# Varying a minibinder against elongation factor Tu

A phenylalanine in a surface loop marks this site on elongation factor Tu from Pseudomonadota, the protein that delivers aminoacyl-tRNA to the ribosome. Two helices of a 91-residue minibinder meet over its ring. Every structure and binding outcome described here comes from computation, not from measurement.

Target sequence: MHHIIATIHIADDVDEPKEKGVRSGYSPHHKFASVDFLVSGVHTYENDHLHYPGETLETRISFPSWEYFKDAVKPGDSFEVLELDRLVGYGKVERVL

Starting binder: PSKLVRELMAILESKIGKAKAVVDKTDDPDKKNNAYTVMVNAVVHIAMEMKNNGKVESLKLIKEYIKEQISGKAGKTLLKVVEQVREEKEN

The two are predicted to dock like this:
């Protein structure tokens, strides 16, 4: 079950861009401006191809911990996409499902 | 510690221990990332359950476990997540 639809930009202007790319099933951490803690979620993109730094993607996200923070997430909210402390990208919530 | 806290810690230790074993056995960055994702989710889940059941003081047990078992950037990130959950404002 997906919890949000977001626009994700895979950053190419960071210290360690995700050069090998990502595909559906990618499971990074997210830091929403509106949520006090990091949350993990699984990305599903529009297709099963690899996607690389510089791309902007419509992304459906499923969060195992959704129940703990769902009320804090609204359309238009921004978030960072990370692997531990490594910034990988940025997102904007388009729709809460 | 209460029975609830002991049970929650057992779940946390099981999930983190399995994920740590994956991290320790692989050089694949993607497999490591998946294991770290499991760790972050487990910390959020168990820390929130403790907090929501009036056991905020027991979050120190999570911190102690992480300090003993998980080193490096992963350990630092997990400790940060525990603190973020503790400081979360309920409105």
């Amino acid at each position: 079950m997906h919890h949000i639809i977001a626009t994700i930009h895979i950053a190419d202007d960071v210290d360690e861009p995700k050069e090998k790319g990502v595909r559906s099933g990618y499971s990074p951490h997210h830091k929403f401006a509106s949520v006090d803690f990091l949350v993990s979620g699984v990305h599903t993109y529009e297709n099963d191809h690899l996607h690389y730094p510089g791309e902007t993607l419509e992304t459906r996200i499923s969060f195992p911990s959704w129940e703990y923070f769902k009320d804090a997430v609204k359309p238009g909210d921004s978030f960072e996409v990370l692997e531990l402390d490594r910034l990988v990208g940025y997102g904007k919530v388009e729709r809460v499902l | 510690p209460s029975k609830l806290v002991r049970e929650l810690m057992a779940i946390l230790e099981s999930k983190i221990g399995k994920a740590k074993a994956v991290v320790d056995k692989t050089d694949d960055p993607d497999k490591k990332n998946n294991a770290y994702t499991v760790m972050v989710n487990a910390v959020v889940h168990i820390a929130m359950e403790m907090k929501n059941n009036g056991k905020v003081e027991s979050l120190k047990l999570i911190k102690e476990y992480i300090k003993e078992q998980i080193s490096g950037k992963a350990g630092k990130t997990l400790l940060k997540v525990v603190e973020q959950v503790r400081e979360e404002k309920e409105n």

That phenylalanine, target Phe37, touches binder Val44 on helix 2 and Gln84 and Val85 on helix 4. Helix 2 spans the site from target Lys18 and Ser27 to Tyr68, while helix 4 runs from target Leu84 and Asp85 toward Asp36. Each step mutates the best design so far and is compared with it, and only improvements are carried forward.

## Step 1: p.Gln84Ile

With p.Gln84Ile, predicted binding is much weaker. Gln84 on helix 4 lies against target Asp36 and Phe37 and hydrogen-bonds to the backbone of Leu38. Isoleucine's side chain cannot make that bond, which may be why the variant has no reliable placement on the target.

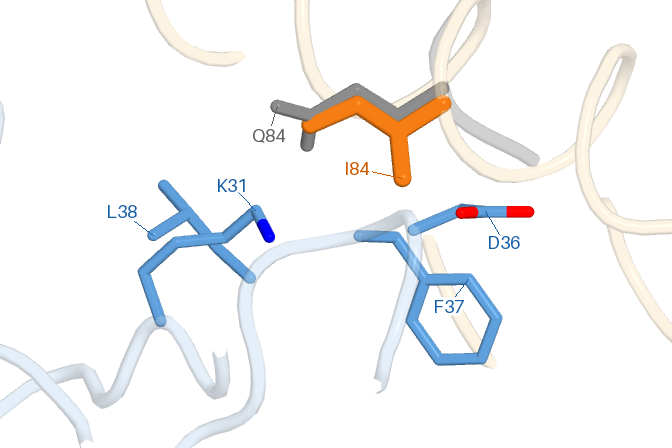
p.Gln84Ile overlaid on the earlier pose, with the old side chain in gray, the new one in orange and target Asp36, Phe37 and Leu38 in blue. Each close-up shows one of several predicted models, with close polar atoms joined by dashes; some don't hold up in repeat predictions, and the text doesn't count them.

## Step 2: p.Asn33His + p.Met48Trp + p.Asn52Met

Computed binding goes down sharply with p.Asn33His + p.Met48Trp + p.Asn52Met, all on helix 2. His33 keeps the asparagine's contacts, Trp48 reaches target Phe37 as well as Tyr68, and Met52 finds no lasting partner. Nearby, binder Thr37 and Asn41 gain hydrogen bonds but lose packing, so the bulkier set may seat the helix less well.

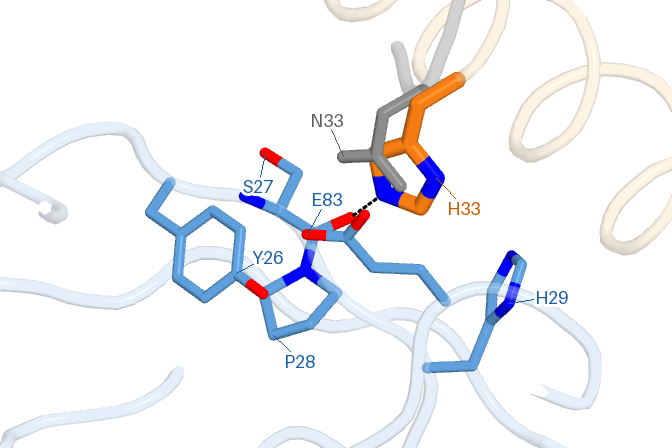
p.Asn33His beside target Ser27, His29 and Glu83.

## Step 3: p.Asn41Gln + p.Gln84Glu + p.Glu88Lys

The variant p.Asn41Gln + p.Gln84Glu + p.Glu88Lys scores far below the starting design. Binder Asn41 normally meets target Pro64 and Ser65, while Gln84 and Glu88 rest on Asp36 and Phe37. Glutamate at 84 lacks the amide's hydrogen-bond donor and could repel Asp36, but the new complex is too uncertain to single out a cause.

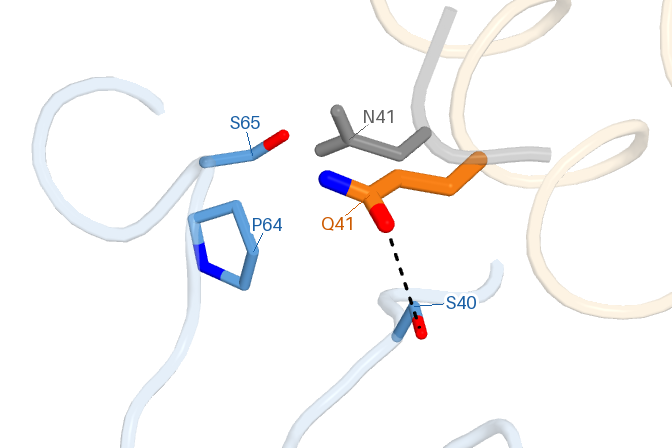
p.Asn41Gln near target Ser40, Pro64 and Ser65.

## Step 4: p.Asn33Lys + p.Met48Phe + p.Glu49Phe

Together, p.Asn33Lys + p.Met48Phe + p.Glu49Phe are predicted to weaken binding greatly. No dependable arrangement emerges. The mutations replace hydrogen-bonding residues toward both ends of helix 2: Asn33, which bonds to the target's Ser27 backbone, and Glu49, which bonds to Tyr68. Losing either link could contribute.

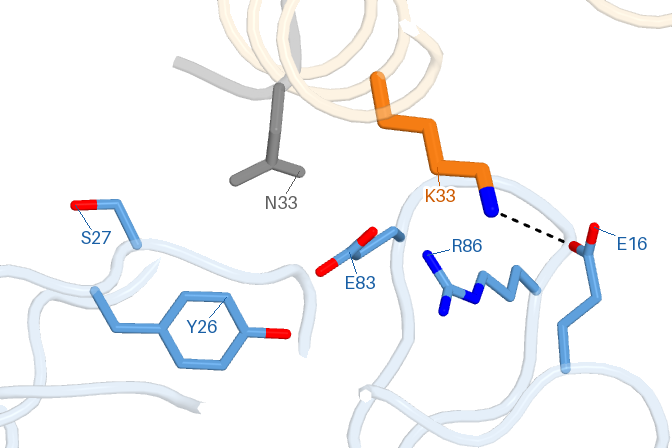
p.Asn33Lys with target Tyr26, Ser27 and Glu83.

## Step 5: p.Asn41Tyr

Predicted binding is greatly reduced by p.Asn41Tyr. In the middle of helix 2, the compact asparagine touches target Pro64 and hydrogen-bonds to Ser65. With tyrosine the binder cannot be placed with confidence, suggesting too little room for a ring.

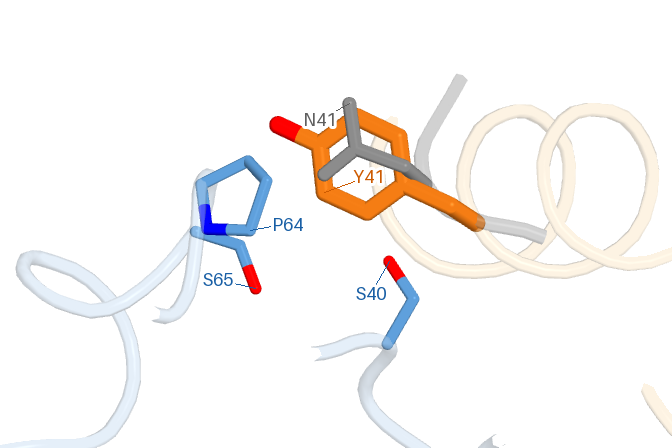
p.Asn41Tyr with target Ser40, Pro64 and Ser65.

## Step 6: p.His45Ile

With p.His45Ile, predicted binding is stronger. His45 on helix 2 contacts only target Tyr68, whereas isoleucine touches both Ser65 and Tyr68, and binder Glu49 now also leans on that tyrosine. A branched, nonpolar side chain seems to fit better beside the aromatic ring. This variant becomes the best design so far.

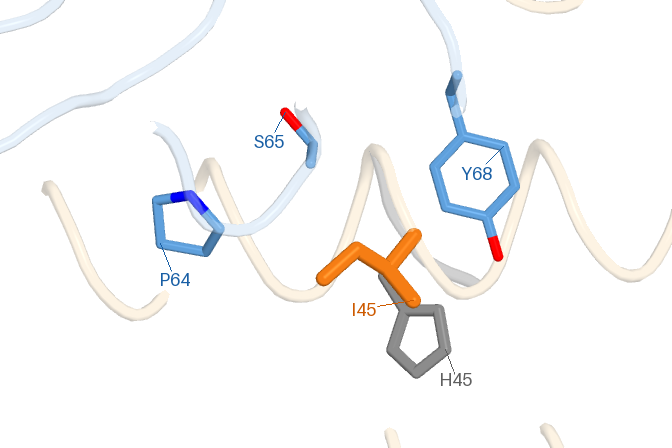
p.His45Ile beside target Pro64, Ser65 and Tyr68.

## Step 7: p.Asn33Lys + p.Asn34Tyr + p.Lys73Asn

Computed binding goes down steeply with p.Asn33Lys + p.Asn34Tyr + p.Lys73Asn. Lys73 on helix 4 forms a salt bridge with target Asp85, which neutral asparagine cannot reproduce. The other mutations add bulk near target Ser27. Either effect could matter, since the resulting geometry is unresolved.

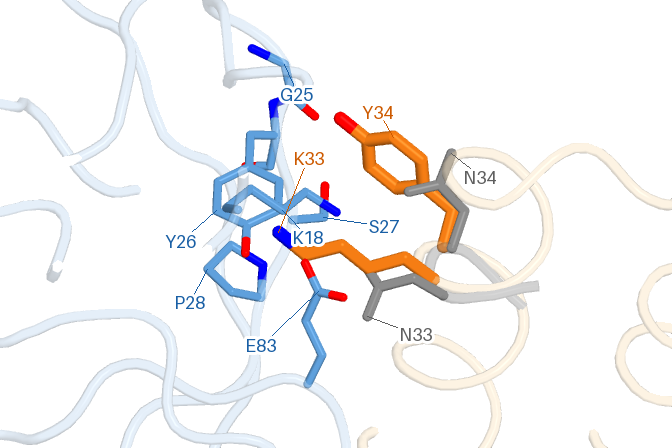
p.Asn33Lys and p.Asn34Tyr overlaid on the earlier pose, near target Lys18, Ser27 and Glu83.

## Step 8: p.Thr37Ser + p.Asn41Asp + p.Ile45Leu

Predicted binding is essentially unchanged by p.Thr37Ser + p.Asn41Asp + p.Ile45Leu. Ser37 keeps the bond to the target's Ser27 backbone and adds one to His29. Asp41 stays against target Pro64 and bonds to Ser65, and Leu45 covers the same residues as isoleucine. These conservative helix 2 mutations appear tolerated as a group, but they are not kept.

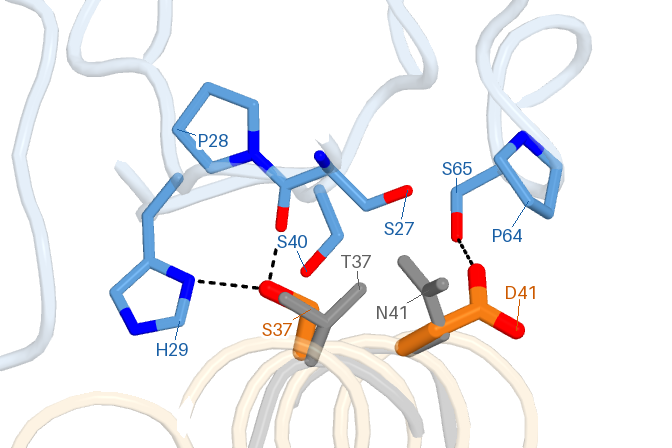
p.Thr37Ser and p.Asn41Asp with target Ser27, His29, Ser40, Pro64 and Ser65.

## Step 9: p.Ile45Gln + p.Ala74Ile + p.Lys89His

The set p.Ile45Gln + p.Ala74Ile + p.Lys89His scores far below the best design so far. It makes position 45 polar again, enlarges the small Ala74 against target Leu84, and replaces a loop residue whose backbone bonds to target Asp36. Poorer packing or crowding is plausible, though no trustworthy complex is available to show it.

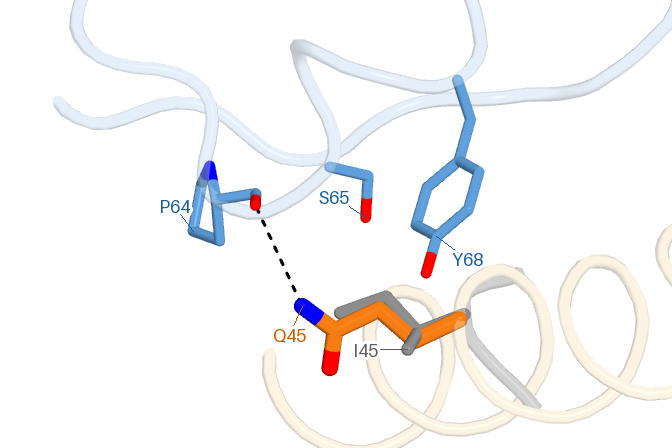
p.Ile45Gln near target Pro64, Ser65 and Tyr68.

## Step 10: p.Asn33Gln

Computed binding goes up with p.Asn33Gln. On helix 2, both amides hydrogen-bond to the target's Ser27 backbone and touch Glu83, so the contacts do not explain the gain. The extra methylene may let the same bond form with less strain. Gln33 joins Ile45 in the best design so far.

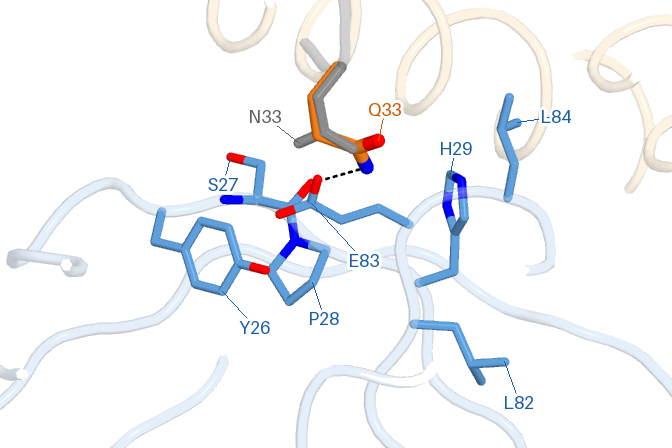
p.Asn33Gln among target Ser27, His29 and Glu83.

## Step 11: p.Asn34Ile + p.Val44Ile + p.Asn52Asp

With p.Asn34Ile + p.Val44Ile + p.Asn52Asp, predicted binding is far weaker. Ile44 meets target Phe37 and Ser65 just as valine does, Ile34 loses a glancing contact with Ser27, and Asp52 still only grazes Tyr68. These modest changes along helix 2 leave the large drop unexplained.

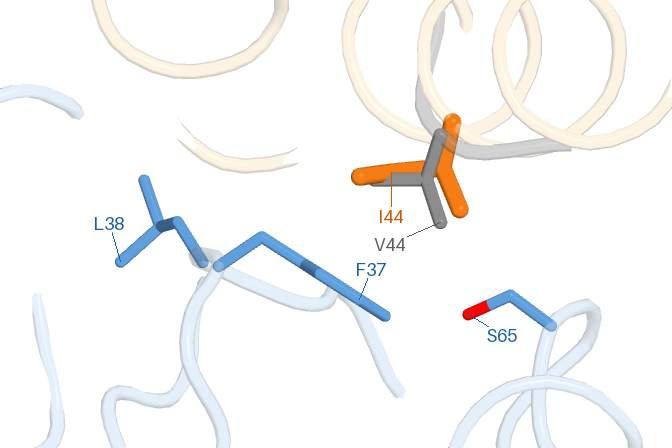
p.Val44Ile beside target Phe37, Leu38 and Ser65.

## Step 12: p.Tyr36Val + p.Thr37Tyr + p.Val44Phe

The combination p.Tyr36Val + p.Thr37Tyr + p.Val44Phe is predicted to weaken binding severely. It removes the ring that lies on target Leu84 and adds rings where small residues face Ser27, Ser40 and Phe37. The binder finds no convincing position, perhaps because helix 2 no longer matches the target's contours.

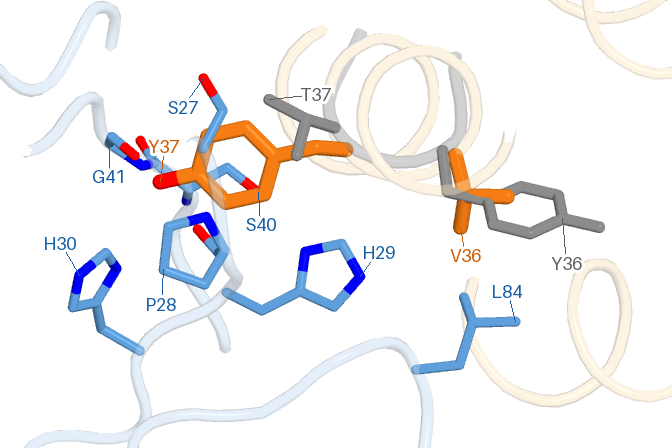
p.Thr37Tyr and p.Tyr36Val overlaid on the earlier pose, with target Ser27, His29, Ser40 and Leu84.

## Step 13: p.Glu49Asp + p.Ala74Glu + p.Asn91Leu

Predicted binding is much reduced by p.Glu49Asp + p.Ala74Glu + p.Asn91Leu. Asp49 retains the contacts with target Tyr68, and terminal Leu91 stays clear of the interface. Glu74 puts a charge against nonpolar target Leu84, and binder Val44 loses touch with Ser65. Both could be costly, but neither is isolated here.

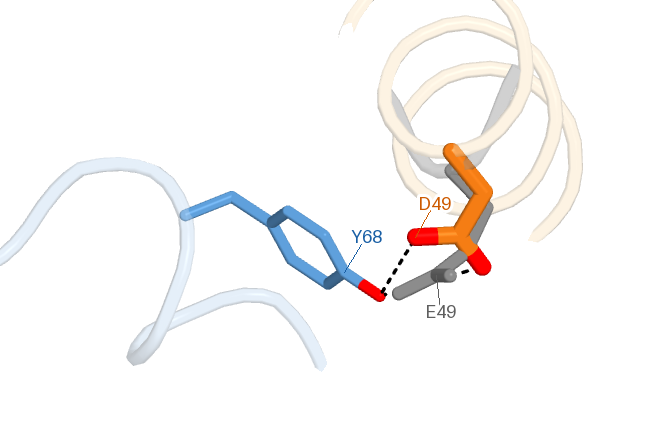
p.Glu49Asp next to target Tyr68.

## Step 14: p.Gln33Val

The mutation p.Gln33Val scores below the best design so far. Valine still touches target Glu83 but has no polar group for the Ser27 backbone, which supports a role for that hydrogen bond. Farther away, the backbone of binder Lys89 also loses its bond to target Asp36.

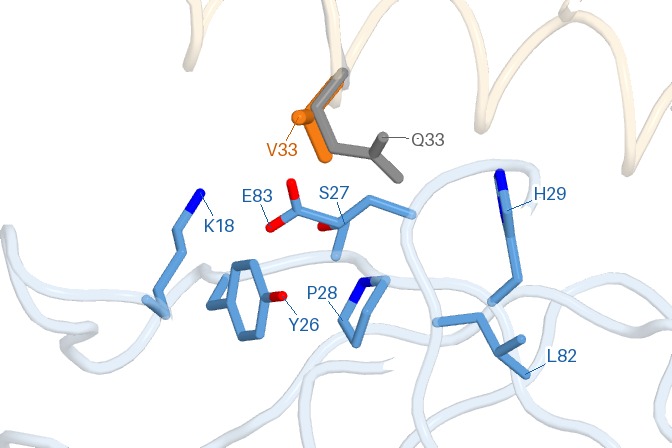
p.Gln33Val near target Ser27, His29 and Glu83.

## Step 15: p.Glu90Gln

Computed binding stays about level with p.Glu90Gln. Neither side chain in the binder's terminal loop engages the target consistently, so removing the charge seems to matter little here. The mutation is not kept.

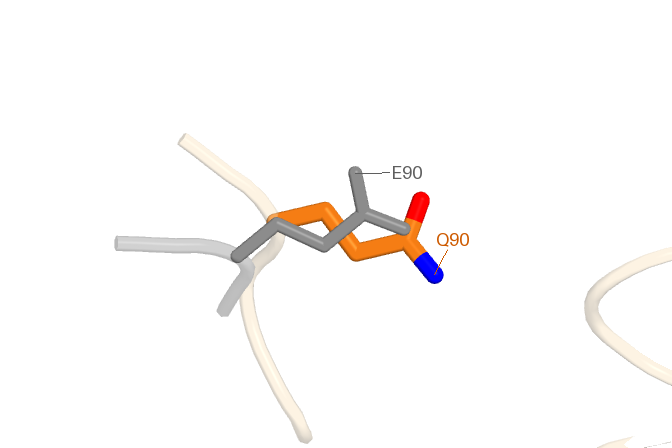
p.Glu90Gln, with no target residue near enough to be shown.

## Step 16: p.Val40Tyr + p.Glu49Phe + p.Lys73Arg

With p.Val40Tyr + p.Glu49Phe + p.Lys73Arg, predicted binding is much weaker. Arginine could in principle preserve the salt bridge to target Asp85. However, Tyr40 may crowd target His29, where valine fits, and Phe49 cannot hydrogen-bond to Tyr68. The binder's placement is too doubtful to confirm either idea.

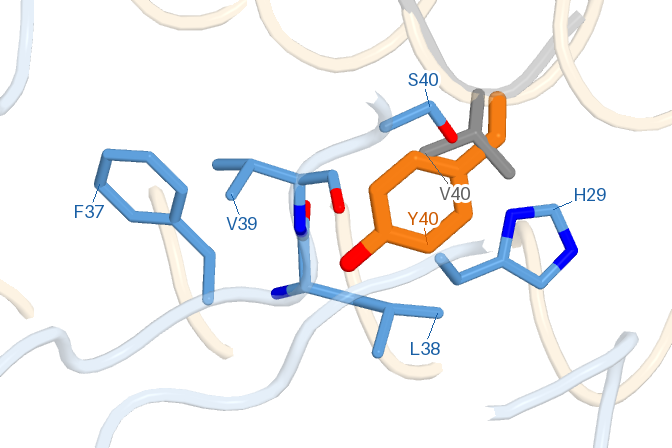
p.Val40Tyr overlaid on the earlier pose, beside target His29, Leu38 and Ser40.

## Step 17: p.Val40Thr + p.Val85Trp + p.Glu88Met

Computed binding goes down a long way with p.Val40Thr + p.Val85Trp + p.Glu88Met. Thr40 gains a hydrogen bond to target His29 and Trp85 remains on Phe37, but Met88 leaves Asp36 and Phe37. Binder Val81 and Gln84 both lose their hold on target Leu38, possibly because the large tryptophan displaces helix 4.

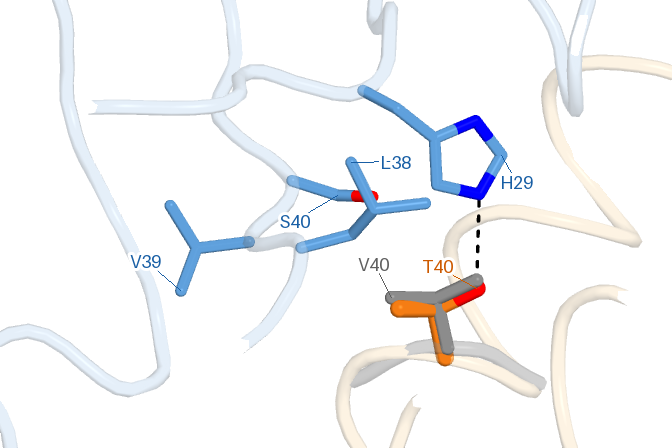
p.Val40Thr with target His29, Leu38 and Ser40.

## Step 18: p.Glu87Asn + p.Glu88Ser + p.Glu90Gln

Predicted binding is improved by p.Glu87Asn + p.Glu88Ser + p.Glu90Gln. Previously unengaged, position 90 now hydrogen-bonds to the backbone of target Ser34 and Asp36 and nestles against Val35, Asp36, Phe37 and Phe69. Ser88 keeps the glutamate's contacts, and Asn87 at the end of helix 4 brushes Asp36.

Because p.Glu90Gln alone makes little difference in step 15, the gain appears to need at least one of its neighbours. Shedding negative charge may let the loop approach acidic Asp36. All three mutations are carried forward.

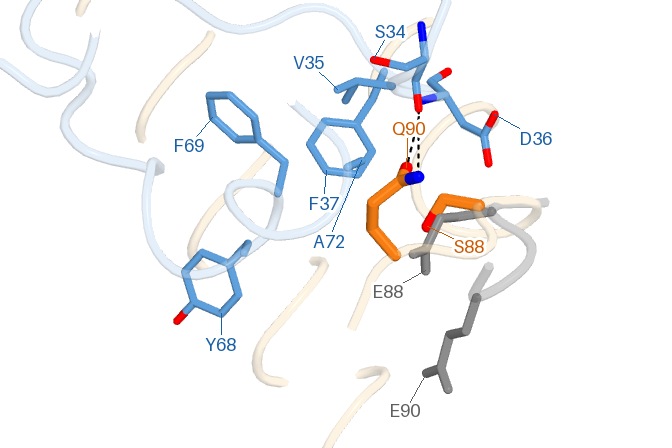
p.Glu90Gln and p.Glu88Ser, with the old binder overlaid on the new pose, near target Ser34, Val35, Asp36, Phe37 and Phe69.

## Step 19: p.Met48Phe

With p.Met48Phe, predicted binding is practically unchanged. The ring on helix 2 reaches target Phe37 in addition to Tyr68, and binder Gln90 picks up Ala72. Meanwhile, binder Glu49 and Ser88 lose packing against Tyr68 and Asp36, respectively. The gains and losses may cancel, and Met48 stays.

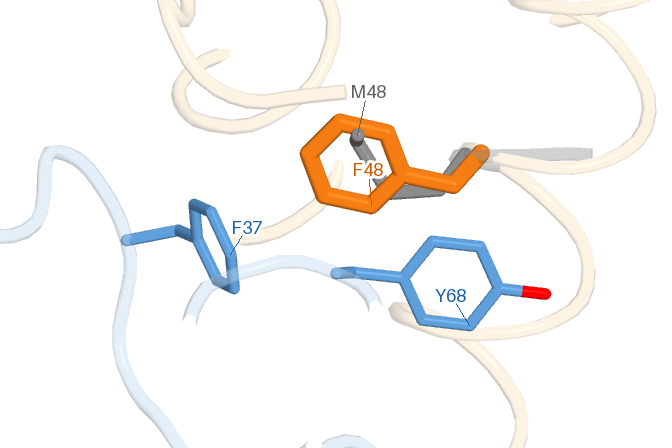
p.Met48Phe beside target Phe37 and Tyr68.

## The resulting design

The best design overall comes from step 18 and carries p.Asn33Gln + p.His45Ile + p.Glu87Asn + p.Glu88Ser + p.Glu90Gln. Its predicted binding is far stronger than that of the starting design, and its interface is modelled with confidence.

Final binder: PSKLVRELMAILESKIGKAKAVVDKTDDPDKKQNAYTVMVNAVVIIAMEMKNNGKVESLKLIKEYIKEQISGKAGKTLLKVVEQVRNSKQN

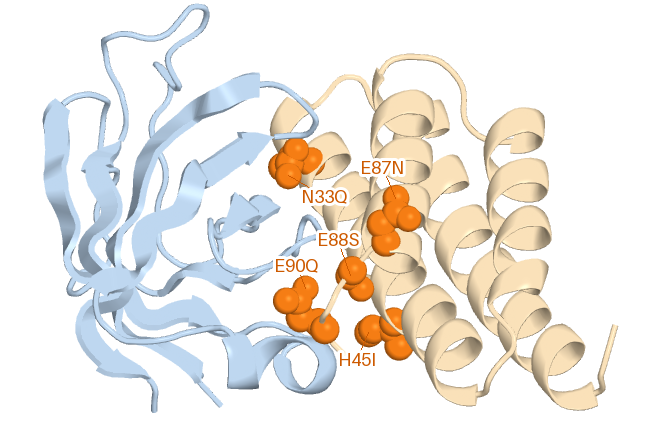
The whole final complex, with the target in pale blue, the binder in pale orange and side chains that differ from the start as orange spheres.

## What this target wants from a binder

The predictions favor amide side chains that reach the target's exposed backbone: binder Gln33 to Ser27, Gln84 to Leu38, and Gln90 to Ser34 and Asp36. The last of these engages only in designs that also carry neutral Asn87 and Ser88.

Along helix 2, they favor compact residues at 37, 40, 41 and 44, and an aliphatic one at 45. Position 45 shares target Tyr68 with Glu49 and with position 48, where methionine and phenylalanine fare alike. The best design also covers target Leu84 with Tyr36, Ala74 and Thr77, and Leu38 and Phe37 with Val81 and Val85. Salt bridges run from binder Asp30 and Lys73 to target Lys18 and Asp85.

The clearest things to avoid are branched nonpolar replacements for the amides at 33 and 84, and tyrosine at 41. Large rings at 37, 40, 44 or 85 and bigger residues at 74 also look unfavorable, although that evidence comes only from combined mutations.